User: The site I'm looking at, on the PRC-barrel domain-containing protein from Nitrolancea hollandica, is mostly nonpolar. A proline-rich loop runs beside a string of valines, with only a few charged residues among them. How does an antibody Fv grip a surface like that, and which side chains would improve the grip? These are the sequences.
Target: MTPPELLMMARIRAGMDVCDSEGVKIGTVEKIYTAADYGVPPPRFAPVVVEPYLRVDSDGKQLFIPFGAISDVTDDCVVLTVIRDRIGEQWWDQKPSFLKG
Starting Fv, VH then VL: VH: EVQLQQSGPELVKPGASVKVSCKASGYTFIFSAMYWVKQSHGKSLEWIGYINPLNDETSYNQKFKGKATLTVDKSSSTAFMHLNSLTSEDSAVYYCARLNVLEGYSLDYWGQGTSVTVSS VL: DIVLTQSPASLAVSLGQRATISCKASQSVLHNGGNWLNWYQQKPGQPPKLLIYAASNLYSAIPARFSGSGSGTDFTLNIHPVQEEDAATYYCQQTDEAPVTFGGGTKLEIK

Structure prediction before any mutation:
């Protein structure tokens, strides 16, 4: 059985709008990073639970947004947990070193 | 701030069961596996198993299969460990700990521990 | 199961000196270019605290006087210079192979 959170997140596609918690568009999804995009070779015993990321184009800047910051996926938008004014506090303009591509 | 808050100490009789809770906050619960670890008084640490809260996948140290059962409640960000058929050998402090796969598959945050005492 | 043997079981070190703690694995924990061996500090009444991951990487907010080295089967935790707050028990942990296992611990006292 597929968890409801995974079903919601599976609807995310490149080109979708990204909105703050109040529904204000802040950018567009460029890329979805999954475990296959992480450059960390595992030990023999490797419980694989890694947080996916979005790369988002926001007015010509790239943001790297963890899936934990997503509250909902609607027909119109990937909705974030924070308002637009708090996005600068998240350090999403810095690409995590473990992401490839 | 990441925190793992465990339930309080348990004093139980042999043959009873206990359910230890571990409430997580300060991170996205479904994206980190939870380990459980036993520490008997004056002894080292023993890995019990893990649970992946995203899909409920578990893996157990063979020593604890049939003794421990790991579950999660995603809506409350809480992990649980159920211990059955308790004996004096189950008396220990039990910890939940968060797995960090990106930093060495290490246990970067630990609960405060739950003391379980089995006495006749 | 991979057995981790720590030595010594206890040691007493003067303030400002070096403490050296050994962890030897019964088989290699090197896999895919990584040494899957972590170090933890535990004070009485507290949970373990992560110090070093993957043999030699200092965890965030851990003082630089802690360092780890080694590969394969032989690993070392060094504390230099030793301070009063370092009195604790230290555990190594391998995470290459299930079951995940810990060393027996090394108790550090400040004399």
């Amino acid at each position: 059985m597929t968890p409801p959170e995974l079903l919601m997140m599976a609807r995310i596609r490149a080109g979708m709008d990204v909105c703050d918690s109040e529904g204000v568009k802040i950018g567009t999804v460029e890329k979805i990073y999954t475990a296959a995009d992480y450059g960390v070779p595992p030990p023999r015993f490797a419980p694989v639970v890694v947080e996916p990321y979005l790369r988002v184009d926001s007015d010509g800047k790239q943001l790297f947004i963890p899936f934990g910051a997503i509250s909902d996926v609607t027909d119109d938008c990937v909705v974030l947990t924070v308002i637009r004014d708090r996005i600068g506090e998240q350090w999403w303009d810095q690409k995590p070193s473990f992401l490839k591509g | 701030e990441v925190q793992l808050q465990q339930s309080g100490p348990e004093l139980v009789k042999p043959g009873a069961s206990v359910k230890v809770s571990c409430k997580a906050s300060g991170y996205t619960f479904i994206f980190s596996a939870m380990y459980w670890v036993k520490q008997s008084h004056g002894k080292s640490l023993e890995w019990i198993g893990y649970i992946n809260p995203l899909n409920d996948e578990t893996s157990y140290n063979q020593k604890f299969k049939g003794k421990a059962t790991l579950t999660v409640d995603k809506s409350s960000s809480t992990a649980f460990m159920h211990l059955n058929s308790l004996t004096s050998e189950d008396s220990a402090v039990y910890y939940c700990a968060r797995l960090n796969v990106l930093e060495g598959y290490s246990l970067d945050y630990w609960g405060q521990g739950t003391s379980v005492t089995v006495s006749s | 199961d991979i057995v981790l043997t720590q030595s010594p079981a206890s040691l007493a070190v003067s303030l400002g000196q070096r403490a050296t703690i050994s962890c030897k694995a019964s088989q290699s924990v090197l896999h895919n270019g990584g040494n899957w061996l972590n170090w933890y500090q535990q004070k009485p009444g507290q949970p373990p605290k992560l110090l070093i991951y993957a043999a030699s990487n200092l965890y965030s907010a851990i003082p630089a006087r802690f360092s780890g080295s080694g590969s394969g089967t032989d690993f070392t935790l060094n504390i230099h210079p030793v301070q009063e707050e370092d009195a604790a028990t230290y555990y190594c942990q391998q995470t290459d192979e299930a079951p995940v296992t810990f060393g027996g611990g090394t108790k550090l006292e400040i004399k």

Model: One caution first: both the structures and the effects on binding discussed here are computed, so they are plausible model estimates and not measurements. H: and L: mark the binder's heavy and light chains, numbered sequentially; residues without a prefix belong to the target.

In the starting model, the heavy chain covers most of the nonpolar surface. H:Phe31 reaches Met9, Pro52 and Phe67, H:Leu54 sits on Leu6, and H:Tyr50 covers Phe45 and Pro47. The light chain holds the proline loop, where L:Asp96 forms a salt bridge with Arg44. H:Lys74 forms another with Glu5.

User: Take a triple variant in the heavy chain: H:I30A, H:Y50R and H:L54F. What happens?

Model: H:Ile30 touches Glu5, H:Tyr50 covers Phe45 and Pro47, and H:Leu54 packs against Leu6. Predicted affinity decreases sharply, so the starting design remains the reference. The model cannot place any of the three new side chains with confidence. Putting a charged arginine against Phe45 and Pro47 is a likely problem, but the mutations are not separated.

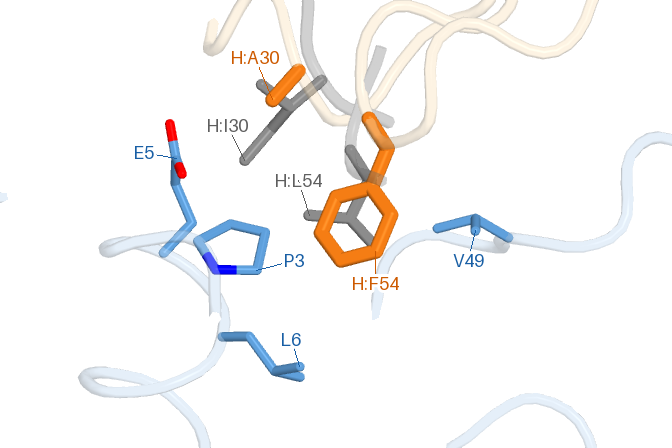
H:I30A and H:L54F, with target residues Pro3, Glu5, Leu6 and Val49. Throughout, dashed lines are the polar contacts of just the one model drawn; a bond that most other predictions lack is treated as absent in the text.

User: What about the single mutation H:S59V? Serine there only grazes Phe45.

Model: This variant is predicted to bind about as well as the reference, which stays in place. Valine does make firmer contact with Phe45, as a nonpolar side chain should. That extra contact at the rim seems to be worth little.

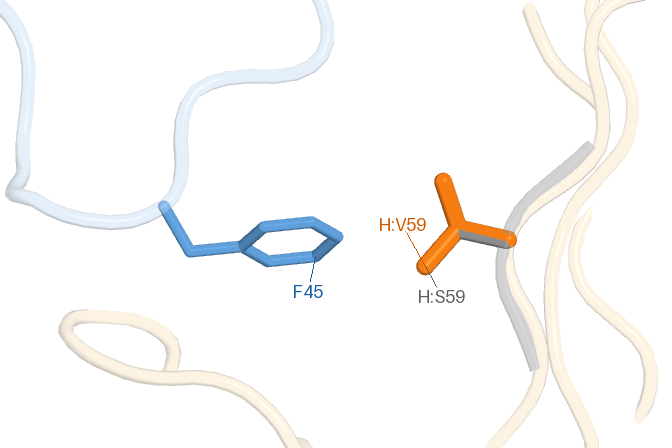
H:S59V beside target residue Phe45.

User: H:Thr28, in CDR-H1, touches Gly68. Suppose it becomes tyrosine, H:T28Y?

Model: The mutation is computed to be unfavorable, and the reference is unchanged. Tyrosine touches more of the target than threonine did: Glu5, Met8, Met9, Phe67 and Gly68. However, H:Ile30 loses Glu5 and H:Phe31 loses Phe67. The larger side chain probably crowds its neighbors out of their places.

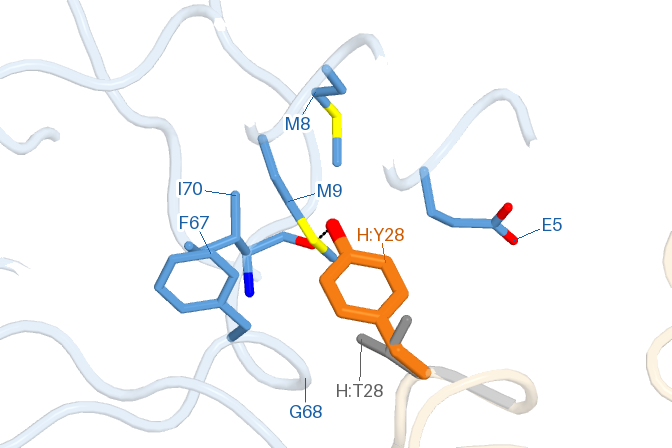
H:T28Y, with target residues Glu5, Met8, Met9, Phe67, Gly68 and Ile70.

User: H:Asn52, in CDR-H2, packs on Val49. What does H:N52V do?

Model: It is predicted to improve binding, and this variant becomes the reference. Valine keeps the contact with Val49, and a nonpolar side chain likely suits that neighbor better than a polar amide. Elsewhere, H:Thr28 now hydrogen-bonds to Glu51 and H:Ala33 reaches Pro47, while H:Tyr105 lets go of Pro47.

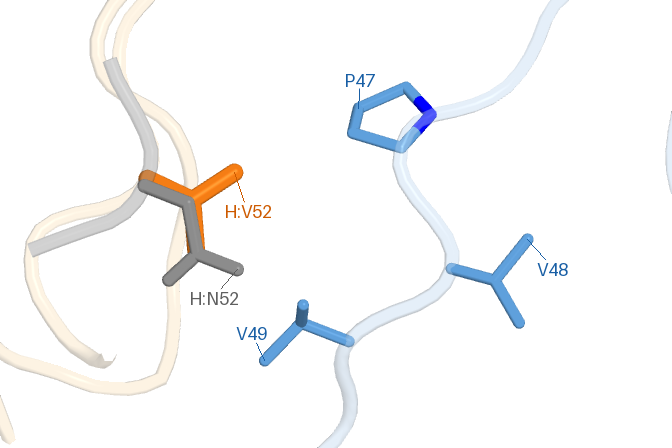
H:N52V, with target residues Pro47, Val48 and Val49.

User: Now three mutations on that background: H:Y105I, L:N32I and L:V100L.

Model: H:Tyr105 lies over Pro42, Pro43 and Ala46. L:Asn32 packs on Pro41, and its side chain hydrogen-bonds to the backbone of Pro42. L:Val100 packs on Phe45. Together, the mutations leave predicted affinity about level, so the reference stands.

H:Ile105 keeps Pro43 and Ala46, but L:Ile32 and L:Leu100 make only marginal contact. Isoleucine cannot replace the side-chain hydrogen bond of asparagine. A new salt bridge from L:Glu97 to Arg44 may offset some of the loss.

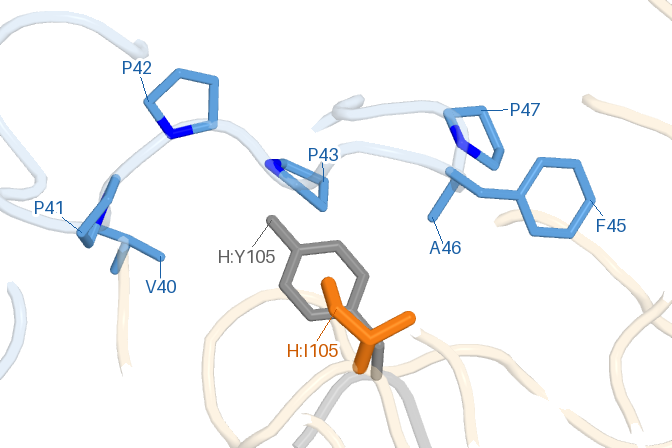
H:Y105I, with target residues Val40, Pro41, Pro42, Pro43, Phe45, Ala46 and Pro47.

User: Next, H:N55D, L:H31Y and L:T95N together?

Model: Of the three original residues, only L:His31 is well engaged, on Pro43 and Arg44. H:Asn55 brushes Pro3, and L:Thr95 brushes Pro43 and Phe45. The combination is expected to enhance affinity and becomes the reference.

The new side chains touch the same target residues as the old ones, so their own contacts don't explain the gain. Other heavy-chain residues do shift: H:Tyr35 and H:Val52 now reach Pro47, and H:Val101 reaches Val50. Credit cannot be assigned to any one mutation.

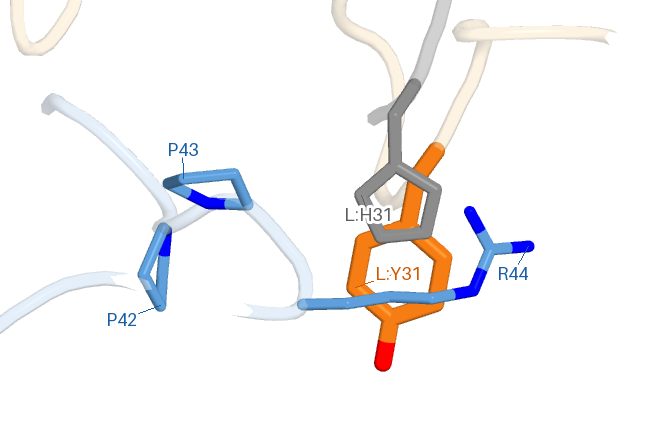
L:H31Y, with target residues Pro42, Pro43 and Arg44.

User: H:Phe31 now spans Val49, Val50, Glu51, Pro52 and Phe67, while H:Asp55 barely meets Pro3. What if they become H:F31S and H:D55K?

Model: The pair is predicted to impair binding severely, and the reference holds. H:Lys55 gains a salt bridge with Glu51 and a contact with Val48, yet the whole binding pose shifts. H:Ser31 touches only Pro96. A small polar serine probably cannot fill the nonpolar space left by phenylalanine, though the two mutations are not tested apart.

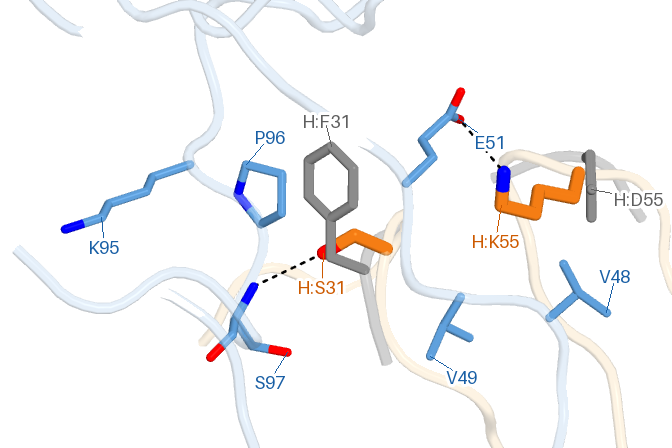
H:F31S and H:D55K, with target residues Val48, Val49, Glu51, Lys95, Pro96 and Ser97.

User: And a milder set: H:T28N, H:D55Q and H:L102M?

Model: H:Thr28 packs on Glu51 and hydrogen-bonds to it, H:Asp55 grazes Pro3, and H:Leu102 packs on Tyr38 and Phe98. Predicted affinity hardly moves, and the reference is kept. H:Asn28 preserves both interactions with Glu51, H:Gln55 settles on Pro3, and H:Met102 adds Val50. These replacements are similar enough in size and character that little is likely lost.

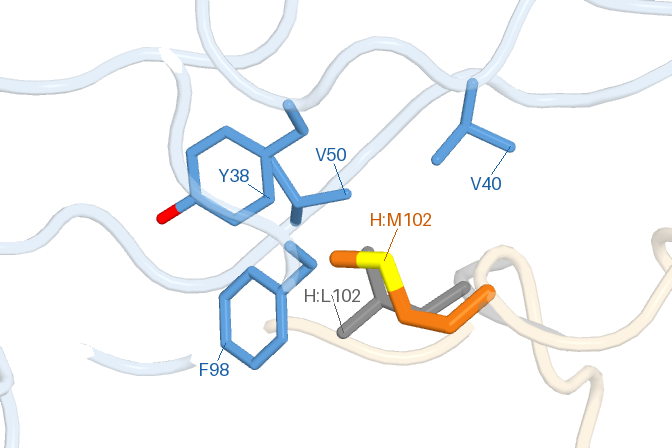
H:L102M, with target residues Tyr38, Val40, Val50 and Phe98.

User: H:Val52 sits on Pro47 and Val49. Would a larger nonpolar side chain, H:V52F, do more?

Model: It is computed to be unfavorable, so valine stays in the reference. H:Phe52 keeps Val49 but loses Pro47, and H:Tyr35 loses Pro47 as well. Phenylalanine is probably too bulky for this spot.

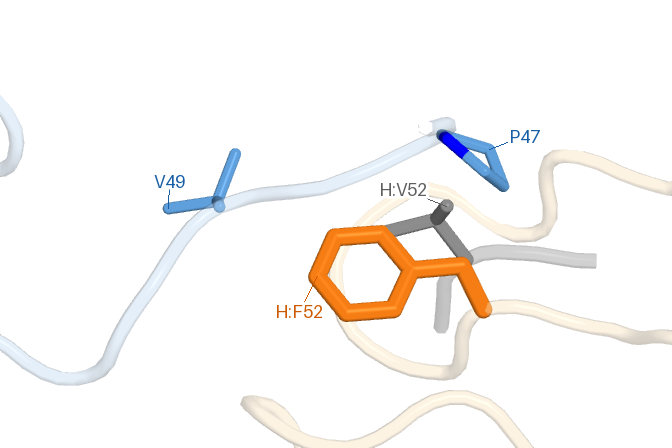
H:V52F, with target residues Pro47 and Val49.

User: What about H:T28H with L:N95V?

Model: H:Thr28 holds Glu51 by packing and a hydrogen bond, while L:Asn95 only skims Pro43 and Phe45. The pair is expected to reduce affinity, and the reference remains. H:His28 keeps its hold on Glu51 and adds Gly68, and L:Val95 touches what asparagine touched. The direct contacts therefore don't explain the drop, although H:Tyr35 and H:Val52 lose Pro47 and H:Val101 loses Val50.

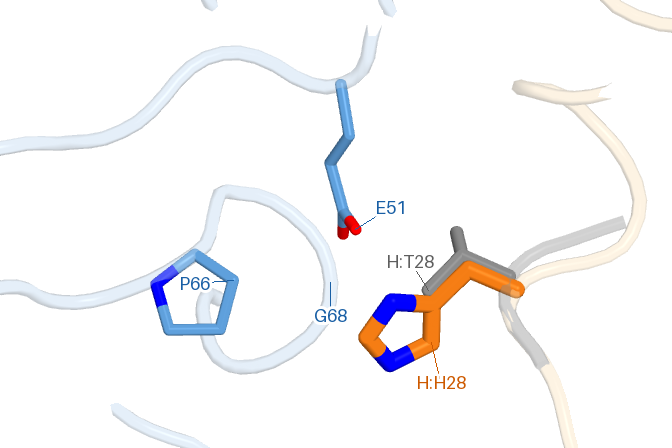
H:T28H, with target residues Glu51, Pro66 and Gly68.

User: H:Y105I returns, this time with H:Y50V. H:Tyr50 covers Phe45 and Pro47, and H:Tyr105 spans Val40, Pro42, Pro43, Ala46 and Val48.

Model: Together they are predicted to diminish binding, and the reference is retained. H:Val50 keeps only Pro47, and H:Ile105 only Pro43. Both replacements are smaller than tyrosine and probably cover less of the loop. H:Y105I was tolerated in the earlier combination, so H:Y50V may matter more here, but the backgrounds differ and neither is tested alone.

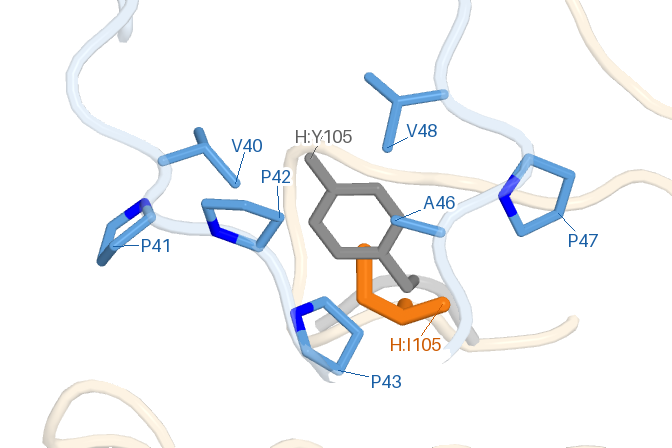
H:Y105I, with target residues Val40, Pro41, Pro42, Pro43, Ala46, Pro47 and Val48.

User: Try H:F31H and H:L54R. Phenylalanine still has its broad contact from Val49 to Phe67, and H:Leu54 packs on Pro3 and Leu6.

Model: Predicted affinity falls steeply, and the reference is unchanged. H:Arg54 forms a salt bridge with Glu51 and hydrogen-bonds to the backbone of Val48 and Val49, while H:His31 touches only Pro96. New polar interactions apparently don't repay the lost nonpolar packing, though the two mutations cannot be separated.

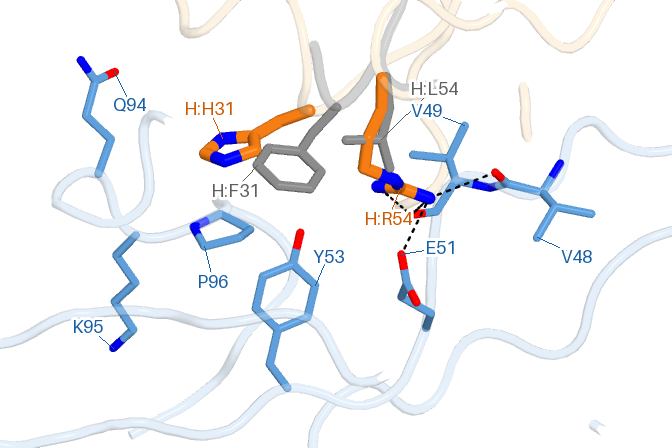
H:F31H and H:L54R, with target residues Val48, Val49, Glu51, Tyr53, Gln94, Lys95 and Pro96.

User: And H:D56G with L:Y31L? H:Asp56 has no steady contact, and L:Tyr31 packs on Pro43 and Arg44.

Model: This pair is predicted to boost binding and becomes the reference. L:Leu31 still covers Pro43 and Arg44, so an aromatic ring does not seem essential there. H:Gly56 touches nothing. H:Val101 gains Val48 and H:Leu102 gains Val50, but the contacts don't show which mutation helps.

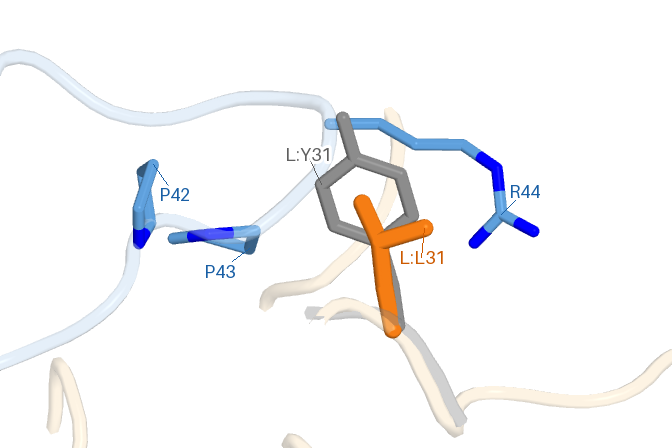
L:Y31L, with target residues Pro42, Pro43 and Arg44.

User: H:Glu57 barely meets Pro47. Does H:E57A change anything?

Model: The effect is computed to be negligible, so the reference stays. H:Ala57 has no steady contact, and the glutamate had little to lose.

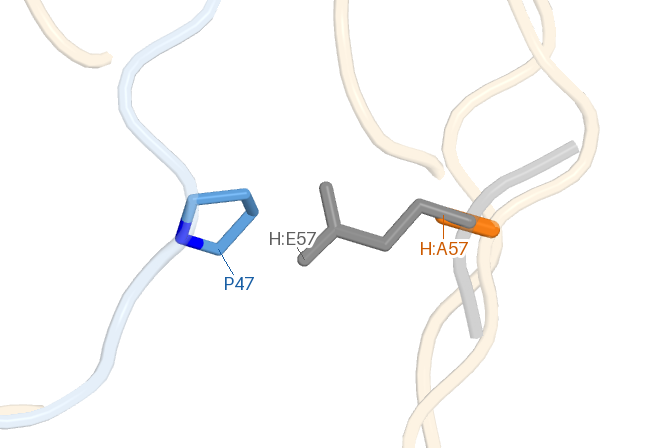
H:E57A beside target residue Pro47.

User: Then H:V101I, H:L102A and L:V100P. H:Val101 touches Val40, Val48 and Val50, H:Leu102 touches Tyr38, Val50 and Phe98, and L:Val100 packs on Phe45.

Model: The trio is predicted to impair binding, and the reference is not replaced. H:Ile101 keeps only Val50 and H:Ala102 only Phe98, while L:Pro100 still meets Phe45. Alanine is probably too small to fill leucine's place, but the share of each mutation is unknown.

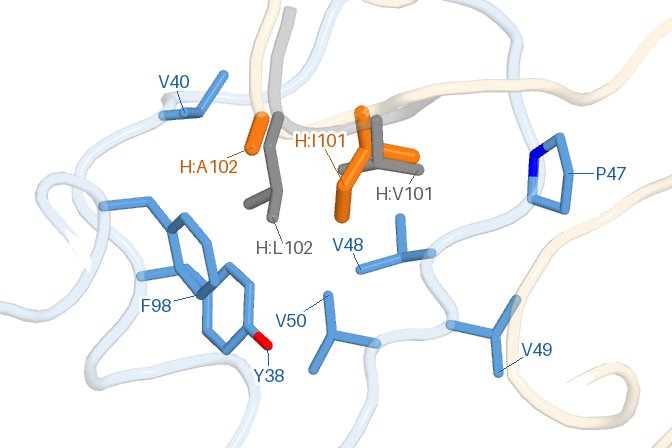
H:V101I and H:L102A, with target residues Tyr38, Val40, Pro47, Val48, Val49, Val50 and Phe98.

User: So which design comes out best, and what does this target want from a binder?

Model: The best is the reference set by H:D56G and L:Y31L. Relative to the start, it carries H:N52V, H:N55D, H:D56G, L:H31L and L:T95N, and its predicted affinity is far higher.
Best design, VH then VL: VH: EVQLQQSGPELVKPGASVKVSCKASGYTFIFSAMYWVKQSHGKSLEWIGYIVPLDGETSYNQKFKGKATLTVDKSSSTAFMHLNSLTSEDSAVYYCARLNVLEGYSLDYWGQGTSVTVSS VL: DIVLTQSPASLAVSLGQRATISCKASQSVLLNGGNWLNWYQQKPGQPPKLLIYAASNLYSAIPARFSGSGSGTDFTLNIHPVQEEDAATYYCQQNDEAPVTFGGGTKLEIK

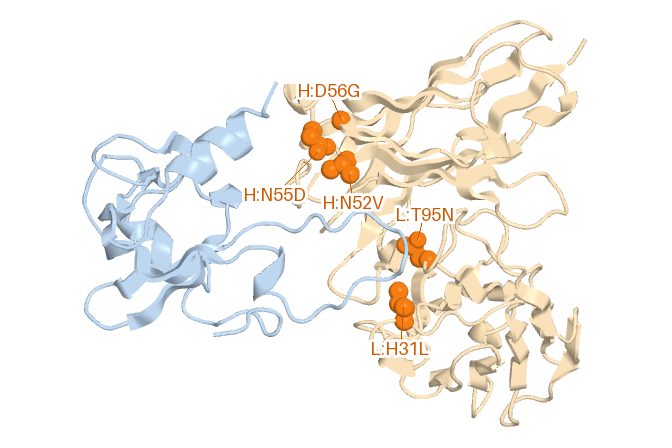
The whole complex, target in pale blue and binder in pale orange, with the side chains that differ from the start shown as orange spheres.

The predictions favor a nonpolar heavy-chain core. At H:52, a compact valine does better than either asparagine or phenylalanine. H:31 seems to need a large nonpolar side chain, since both variants that replace phenylalanine with something polar fare very badly, albeit in combinations. Leucine at H:54 and tyrosine at H:50 also look worth keeping, with the same doubt. At H:102, leucine or methionine appears to serve, while alanine is suspect.

H:28 favors a small side chain that can reach Glu51: threonine works, asparagine is tolerated, and tyrosine is worse. On the light chain, leucine at L:31 covers Pro43 and Arg44 well, and L:Asp96 keeps its salt bridge with Arg44 in the final model. The rim positions H:57 and H:59 matter little.

What to avoid is trading nonpolar packing for a new charge pair with Glu51, or adding bulk where the fit is already close.